# Tuning a nanobody against a bacterial short-chain dehydrogenase

A glutamate at the end of a helix is the landmark of this site on a bacterial short-chain dehydrogenase. Two loops of our starting nanobody, CDR1 and CDR3, meet around it, while CDR2 faces a second glutamate nearby. All structures and binding effects here come from computation, and none has been measured.

Target sequence: MARALVGAGAKVALADIDENRLAAVEKELTDAGGAVVAVPLDVTDPEQWATAADRAEDALGPISILLNNAGANGGGELDKTSLEVWRWVHKINVEGQFLGISTFLPRFKSRGGRAHIVNTASMAGIVPMVRVGAYSSAKFASFGLSWVLRGELEGTDIGVSVLCPGTVNTRISESSGEGEAKVLGQEVNTAAIEGNNALLAQGADPDRVGEQVVEAMQEGRFLIITHGDWEPLVTAVHTEIRKTFDEFDNRHGPDNTARILAQGISPVTT

Starting nanobody: QVQLVESGGGLVQAEGSLRLSCLVSGDAFSRNSVGWYRQAPGKQREFVARIRSNGFPVYADSVRGRFTISKDNSKKTLYLQMGSLQPEDTAVYYCRLGQSSRYWGQGTQVTVSS

Backbone model:
């Protein structure tokens, strides 16, 4: 995503907990003529968010785009996923996005003008995926948070997009394997990282995904889906839900909350 | 590249009705939300209504119950049916692609006489 933003003429703050990766990417984009600054950030730490926001604004001026793109996978089958790994996955994928929002949304509102928040969820946040239950549940939460945030920002000049990628060629396998090993106090599982890297190498080009995100922000588009192949799986989930309303048992009578929401109120604010 | 063209504005008496249209060029219409904003003289532009890609409408409190937003995907046209119009509804009405997009129409004047 950073390359696409630089290519569109944006000033970019690069945020990562890994200072070596930050330095490498900062150098690459600066050598390409981009206006960038590297900012160390653990997305799970509220104080680091405030510091990172201040550093980015000191270097680049007012920030108008927040990309909540950090992600982690860990564990496997739910009964074999430690609570420690479960919490880590949810902290990175959900709490990290919340902290980015809490840090930047007040700044966007105070400054006024156009702003945009992009949350990276996943197709695993729309289609439940077995053996990645910590990840899939966290991505469902990110997807739901994004829908809520859009509704709360209705009428403002602050846009929201939720990116739901399929397979993308990124470093997520390496950083997830390193993070999980650190959380468990174990050596990095190089074989698992190499196997996942081979699968990810067949995925979408991250720069092309970044271009898609830039276009979506320019259009004010909410849903950004990278792979059409997922449509039948999404449809299957919604069809199962819809069928529970066929020949519905009305034993509890009407729900006034549902009636109020159906009158065109998108968020729950009665 | 997206272009939006409003039409249907005019002069109407208080308590009257008016229907605005917005034609949206390009492929973006069906996959995005589209909405109406208005700007009265000396005021900031304000949100009026939006219809999401799934057809679900959202209204500003000031117009809920009086205005109805709809769209026709086959004609790539957004509509705003305005009822029970008041002098306070006098403004230039704009259509916009998405919530935060750069794409606006040129506007159409609605004037409500007392």
């Amino acid at each position: 995503m950073a390359r696409a933003l630089v290519g569109a003429g944006a000033k970019v703050a690069l945020a990562d907990i890994d200072e070596n990766r930050l330095a490498a990417v900062e150098k690459e984009l600066t050598d390409a003529g981009g206006a960038v600054v590297a900012v160390p950030l653990d997305v799970t730490d509220p104080e680091q968010w405030a510091t990172a926001a201040d550093r980015a604004e000191d270097a680049l001026g007012p920030i108008s785009i927040l990309l909540n793109n950090a992600g982690a996978n860990g564990g496997g089958e739910l009964d074999k996923t430690s609570l420690e790994v479960w919490r880590w996955v949810h902290k990175i994928n959900v709490e990290g996005q919340f902290l980015g929002i809490s840090t930047f949304l007040p700044r966007f509102k105070s400054r006024g003008g156009r702003a945009h928040i992009v949350n990276t969820a996943s197709m695993a946040g729309i289609v439940p995926m077995v053996r990645v239950g910590a990840y899939s549940s966290a991505k469902f939460a990110s997807f739901g948070l994004s829908w809520v945030l859009r509704g709360e920002l209705e009428g403002t000049d602050i846009g929201v997009s939720v990116l739901c990628p399929g397979t993308v060629n990124t470093r997520i396998s390496e950083s997830s394997g390193e993070g999980e090993a650190k959380v468990l106090g174990q050596e990095v599982n190089t074989a698992a990282i190499e196997g996942n890297n081979a699968l990810l190498a067949q995925g979408a080009d991250p720069d092309r995904v970044g271009e898609q995100v830039v276009e979506a922000m320019q259009e004010g588009r909410f849903l950004i889906i990278t792979h059409g192949d997922w449509e039948p799986l999404v449809t299957a989930v919604h069809t199962e839900i819809r069928k529970t309303f066929d020949e519905f048992d009305n034993r509890h009578g009407p729900d006034n909350t549902a009636r109020i929401l159906a009158q065109g109120i998108s968020p729950v604010t009665t | 590249q997206v272009q939006l063209v409003e039409s249907g504005g005019g002069l109407v008496q208080a308590e009257g009705s008016l229907r605005l249209s917005c034609l949206v060029s390009g492929d973006a219409f069906s996959r995005n939300s589209v909405g109406w904003y208005r700007q009265a003289p000396g005021k900031q532009r304000e949100f009026v209504a939006r219809i999401r890609s799934n057809g679900f409408p959202v209204y500003a409190d000031s117009v809920r119950g009086r205005f109805t937003i709809s769209k026709d995907n086959s004609k790539k046209t957004l509509y705003l049916q305005m009822g029970s119009l008041q002098p306070e509804d006098t403004a230039v009405y704009y259509c916009r692609l998405g919530q935060s997009s750069r794409y606006w129409g040129q506007g159409t004047q609605v004037t409500v006489s007392s």

Residues are numbered sequentially along each chain, without an antibody numbering scheme. In each round, a script mutates the best design so far, which we call the reference.

## Round 1: R31T and R52Y

Problem: Gain, loss or no change from R31T in CDR1 together with R52Y in CDR2?

Solution: A predicted gain. Both binder arginines start in mixed surroundings. Arg31 forms a salt bridge with the target's Glu219 but lies against its positively charged Arg221. Arg52 likewise pairs with the target's Glu154 while pressing on Arg150.

Thr31 gives up the salt bridge and hydrogen-bonds to Arg221 through both backbone and side chain. Tyr52 still packs on Arg150 and hydrogen-bonds to Glu154. The binder's Asn32 also picks up a bond to the Glu219 backbone. Relief of charge repulsion may explain the gain, though this round cannot divide the credit. Both mutations enter the reference.

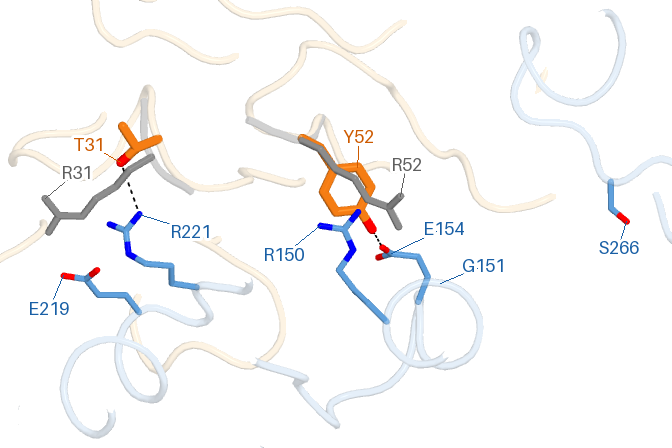
R31T and R52Y near the target's Arg150, Glu154, Glu219 and Arg221, with old side chains in gray, new ones in orange and target residues in blue. In every panel, a dashed line is a polar contact in that particular model; the discussion ignores those that don't recur across predictions.

## Round 2: Y52R and R96V

Problem: Compare the Y52R/R96V variant with the reference: which is predicted to bind more tightly?

Solution: The reference, by far. The model cannot place the variant with confidence, so there are no new contacts to read. Y52R restores the original arginine. R96V, in CDR3, removes a salt bridge to the target's Asp157, which a hydrophobic valine cannot replace. Arg96 does sit near the target's like-charged Arg114, but its pairing with Asp157 may outweigh that cost.

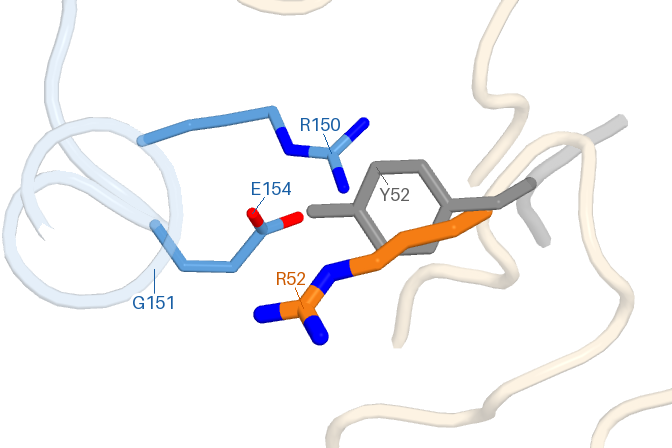
Y52R beside the target's Arg150, Gly151 and Glu154.

## Round 3: F56I

Problem: Is F56I, in CDR2, favourable or unfavourable for binding?

Solution: Strongly unfavourable in the prediction, with no reliable binding pose. The binder's Phe56 only grazes the target's Leu261, Ala262 and Gly264, so its contacts do not explain such a large effect from swapping a flat ring for a branched chain. Phenylalanine stays.

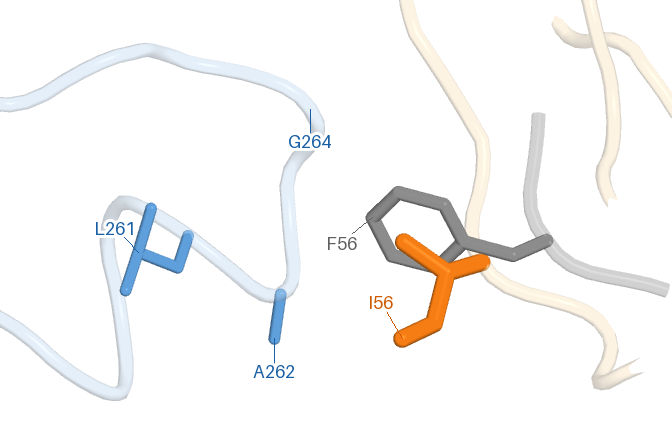
F56I next to the target's Leu261, Ala262 and Gly264.

## Round 4: R96Q and Y103N

Problem: Do R96Q and Y103N, both in CDR3, bring a gain, a loss or no change?

Solution: A large predicted loss, leaving the pose uncertain. Glutamine is polar but lacks the charge for Arg96's salt bridge with the target's Asp157. Asparagine lacks the broad ring that Tyr103 lays against the target's Gln218 and Glu219. Either could be responsible, and neither is kept.

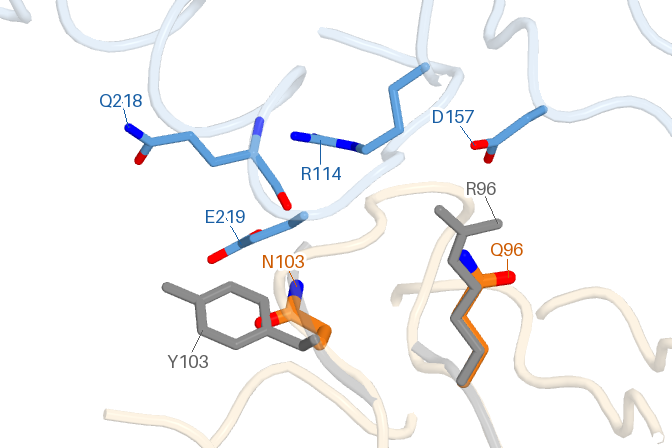
R96Q and Y103N, overlaid on the reference pose, with the target's Arg114, Asp157, Gln218 and Glu219.

## Round 5: N32W

Problem: Which should hold the target more tightly, the N32W variant or the reference?

Solution: The reference is predicted to, by a wide margin. In CDR1, Asn32 hydrogen-bonds to the backbone of the target's Glu219 and rests against Arg221. Tryptophan yields no convincing complex, probably because its much larger side chain cannot reproduce the short amide's fit.

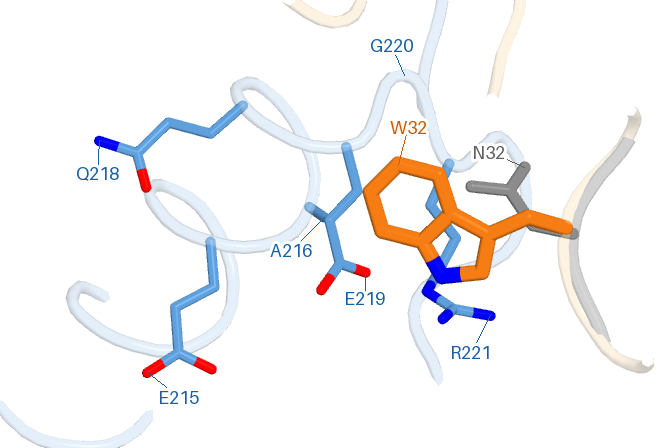
N32W, overlaid on the reference pose, near the target's Glu219, Gly220 and Arg221.

## Round 6: S100G

Problem: State whether S100G, in CDR3, is favourable or unfavourable for binding.

Solution: Favourable, the model predicts. The binder's Ser100 hydrogen-bonds to the backbones of the target's Ala115 and Asp157 and packs against Ile158. Glycine surrenders all that, keeping only its own backbone bond to Arg114.

The compensation appears along the loop. The binder's Gly98 now makes a backbone-to-backbone hydrogen bond with Glu219, Ser101 bonds to the Gln218 backbone, and Arg102 packs against Gln218. Glycine's small size and conformational freedom plausibly let CDR3 settle against the helix end. S100G joins the reference.

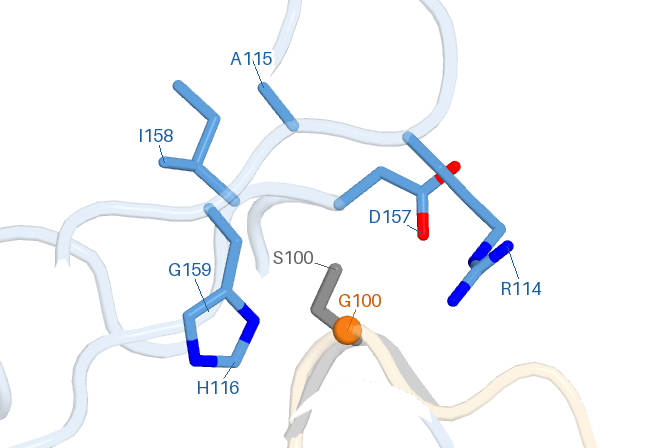
S100G among the target's Arg114, Ala115, Asp157 and Ile158.

## Round 7: N32Q and P57M

Problem: Gain, loss or no change from N32Q in CDR1 with P57M in CDR2?

Solution: A steep computed loss, with no dependable pose. Glutamine keeps Asn32's amide but adds a carbon, which could misalign the bond to the target's Glu219 backbone. Methionine replaces the rigid Pro57 ring, which packs on the target's Ile265, with a flexible chain. A tight fit at position 32 would agree with round 5, but P57M clouds the test. Both are dropped.

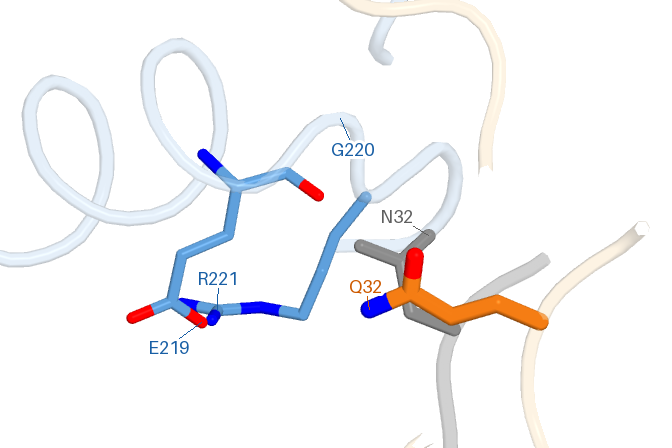
N32Q beside the target's Glu219, Gly220 and Arg221.

## Round 8: Y52F and Q99E

Problem: Set the variant carrying Y52F in CDR2 and Q99E in CDR3 against the reference: which binds more tightly?

Solution: The prediction heavily favours the reference, and the variant finds no clear placement. Tyr52 packs on the target's Arg150 and Pro267, and phenylalanine keeps the ring but loses the hydroxyl that bonds to Glu154. Gln99 hydrogen-bonds to the backbones of the target's Leu153 and Ile158 while touching Glu154. Glutamate cannot donate those bonds and would bring like charges together. These small changes may both do harm.

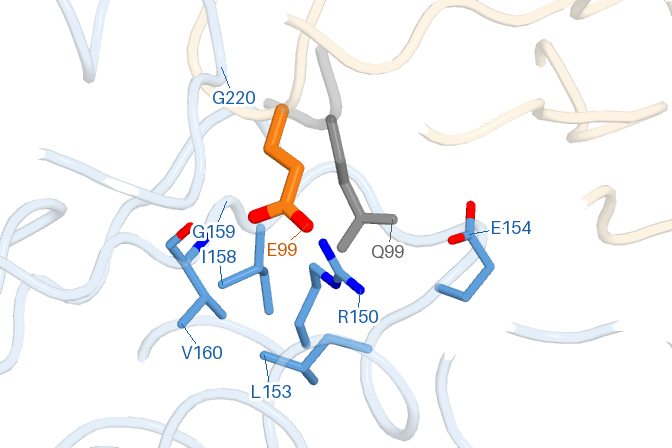
Q99E, overlaid on the reference pose, near the target's Leu153, Glu154 and Ile158.

## Round 9: G98S and G100N

Problem: Is the CDR3 pair G98S and G100N favourable or unfavourable?

Solution: Very unfavourable by computation, with no settled pose. Both binder glycines bond through their backbones, Gly98 to the target's Glu219 and Gly100 to Arg114. Added side chains may crowd the interface or restrict the loop's shape, though we cannot tell which position objects. The glycines stay.

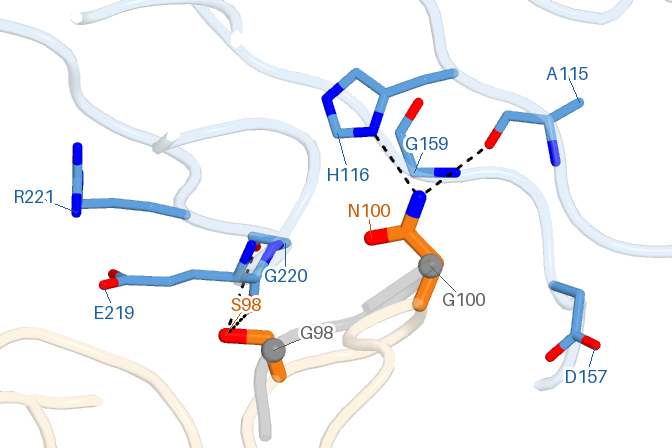
G98S and G100N with the target's His116, Asp157, Glu219 and Gly220.

## Round 10: P57V and S101Y

Problem: Does P57V in CDR2 with S101Y in CDR3 give a gain, a loss or no change?

Solution: A large modelled loss, with the complex left in doubt. Valine could still offer hydrophobic contact to the target's Ile265, but lacks proline's backbone constraint. The little Ser101 bonds to the target's Gln218 backbone and packs on Glu219, whereas tyrosine would carry its hydroxyl much farther out. The effects cannot be separated, and the reference stands.

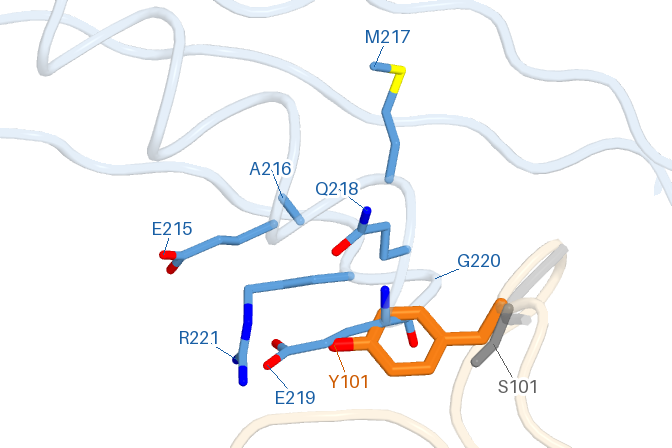
S101Y, overlaid on the reference pose, beside the target's Met217, Gln218 and Glu219.

## Round 11: Q99L and S101K

Problem: Compare the CDR3 variant Q99L/S101K with the reference: which is expected to bind more tightly?

Solution: The reference, by a long way, and the variant has no trustworthy pose. Leucine cannot make Gln99's hydrogen bonds to the target's Leu153 and Ile158. Lysine might seem a good partner for the target's Glu219, but may be too long to replace serine's close bond to Gln218. Either loss could account for the result.

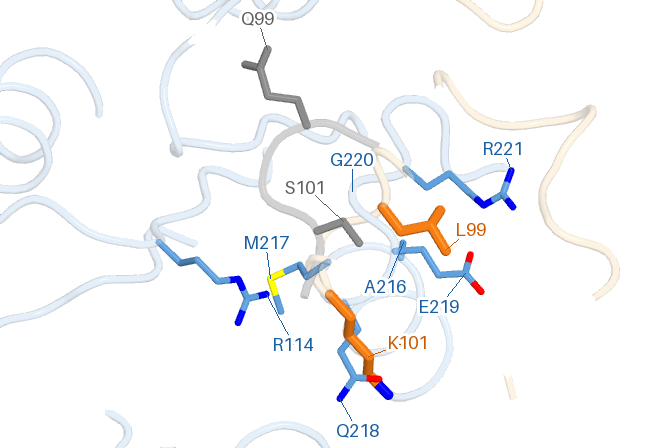
Q99L and S101K, overlaid on the reference pose, with the target's Arg114, Gln218 and Glu219.

## Round 12: Y103R

Problem: State whether Y103R, in CDR3, is favourable or unfavourable.

Solution: Sharply unfavourable in the model, which no longer docks the nanobody convincingly. The binder's Tyr103 packs against the target's Gln218 and Glu219. Arginine offers a complementary charge, but the ring's flat surface seems to matter more. That reading also fits round 4, where asparagine replaced it.

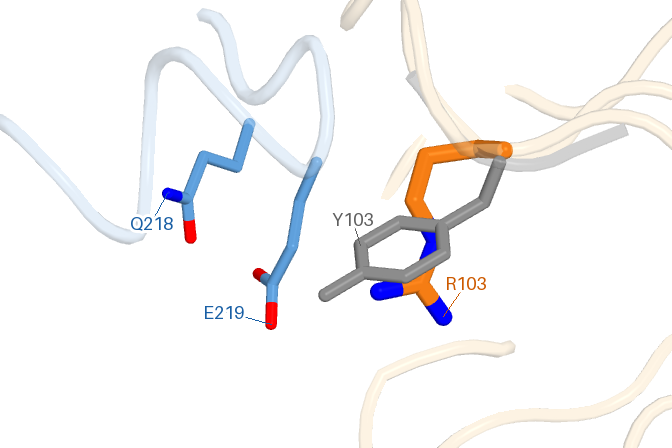
Y103R, overlaid on the reference pose, next to the target's Gln218 and Glu219.

## Round 13: A28Y and G100P

Problem: Gain, loss or no change from A28Y in CDR1 with G100P in CDR3?

Solution: A heavy predicted loss, without a credible pose. The binder's Ala28 just brushes the target's Glu219 and Arg221, and tyrosine adds considerable bulk there. Proline stiffens the loop and has no backbone NH, which could cost Gly100's bond to the target's Arg114. Neither is tested alone or carried forward.

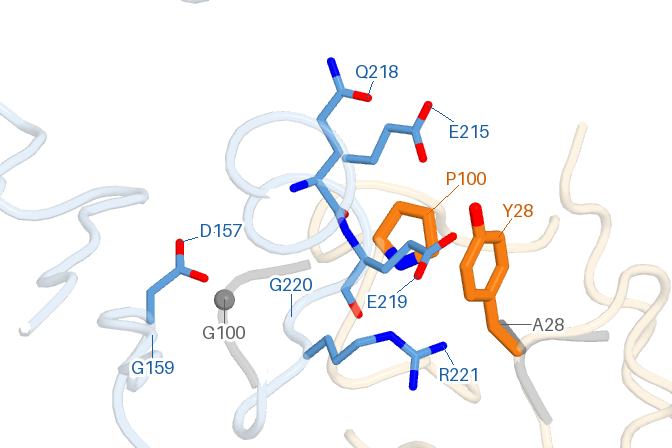
A28Y and G100P, overlaid on the reference pose, with the target's Asp157, Glu219 and Arg221.

## Round 14: Y52R

Problem: Which binds more tightly, the Y52R variant or the reference?

Solution: Neither; they look about equivalent in the prediction. The binder's Tyr52 packs on the target's Arg150 and Pro267 and hydrogen-bonds to Glu154. Arginine keeps the Arg150 packing, loses Pro267 and makes a salt bridge with Glu154, perhaps offsetting repulsion from Arg150. Tyrosine stays.

This suggests that R31T drove the gain in round 1 and R96V the loss in round 2, although those rounds preceded S100G.

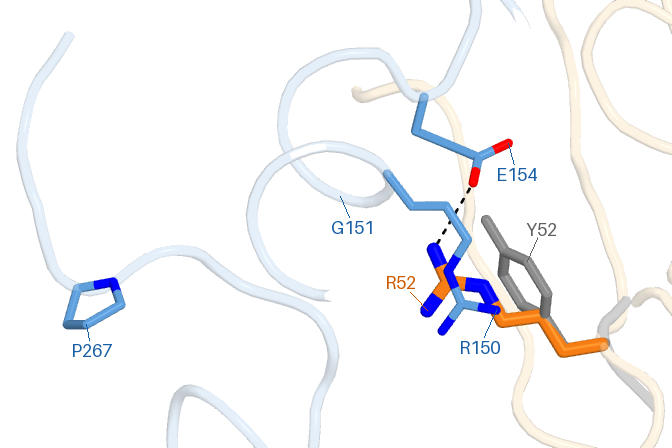
Y52R among the target's Arg150, Glu154 and Pro267.

## What this target wants from a binder

The best design is the round 6 variant, carrying R31T, R52Y and S100G. It is predicted to bind far better than the start, with moderate confidence in its interface.

Final nanobody: QVQLVESGGGLVQAEGSLRLSCLVSGDAFSTNSVGWYRQAPGKQREFVARIYSNGFPVYADSVRGRFTISKDNSKKTLYLQMGSLQPEDTAVYYCRLGQGSRYWGQGTQVTVSS

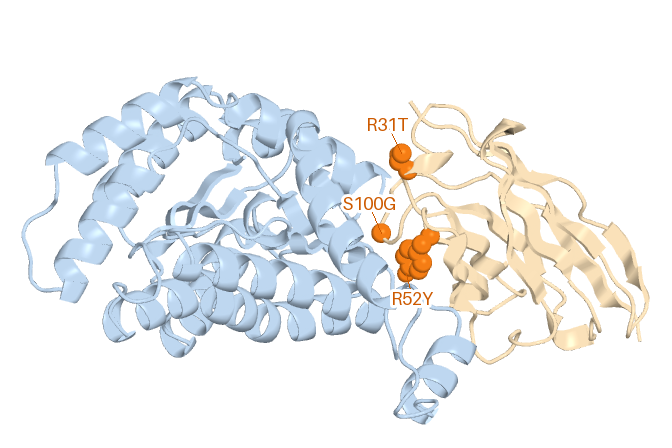
The final complex, with the target in pale blue, the nanobody in pale orange and side chains that differ from the start as orange spheres.

Around the target's Gln218, Glu219 and Arg221, the predictions favour a close fit rich in backbone hydrogen bonds. That means a neutral threonine at binder position 31, short polar side chains at 32 and 101, and an aromatic ring at 103. Glycine at 100 appears to help CDR3 settle, with Gly98 bonding to Glu219.

Across the site, they favour keeping Arg96 for the target's Asp157 and the Gln99 amide for the backbones of Leu153 and Ile158. The target's Glu154 is held by the binder's Arg50, Phe47 and Val58, all untested, and by a polar partner at 52, either tyrosine or arginine. Phe56 and Pro57 are best left against the target's Ile265 to Pro267 loop.

The predictions discourage bulk at binder position 32, isoleucine at 56 and arginine at 103. With less certainty, since the evidence comes from paired mutations, they also discourage removing the charge at 96, replacing the amide at 99, or enlarging residues 98, 100 and 101.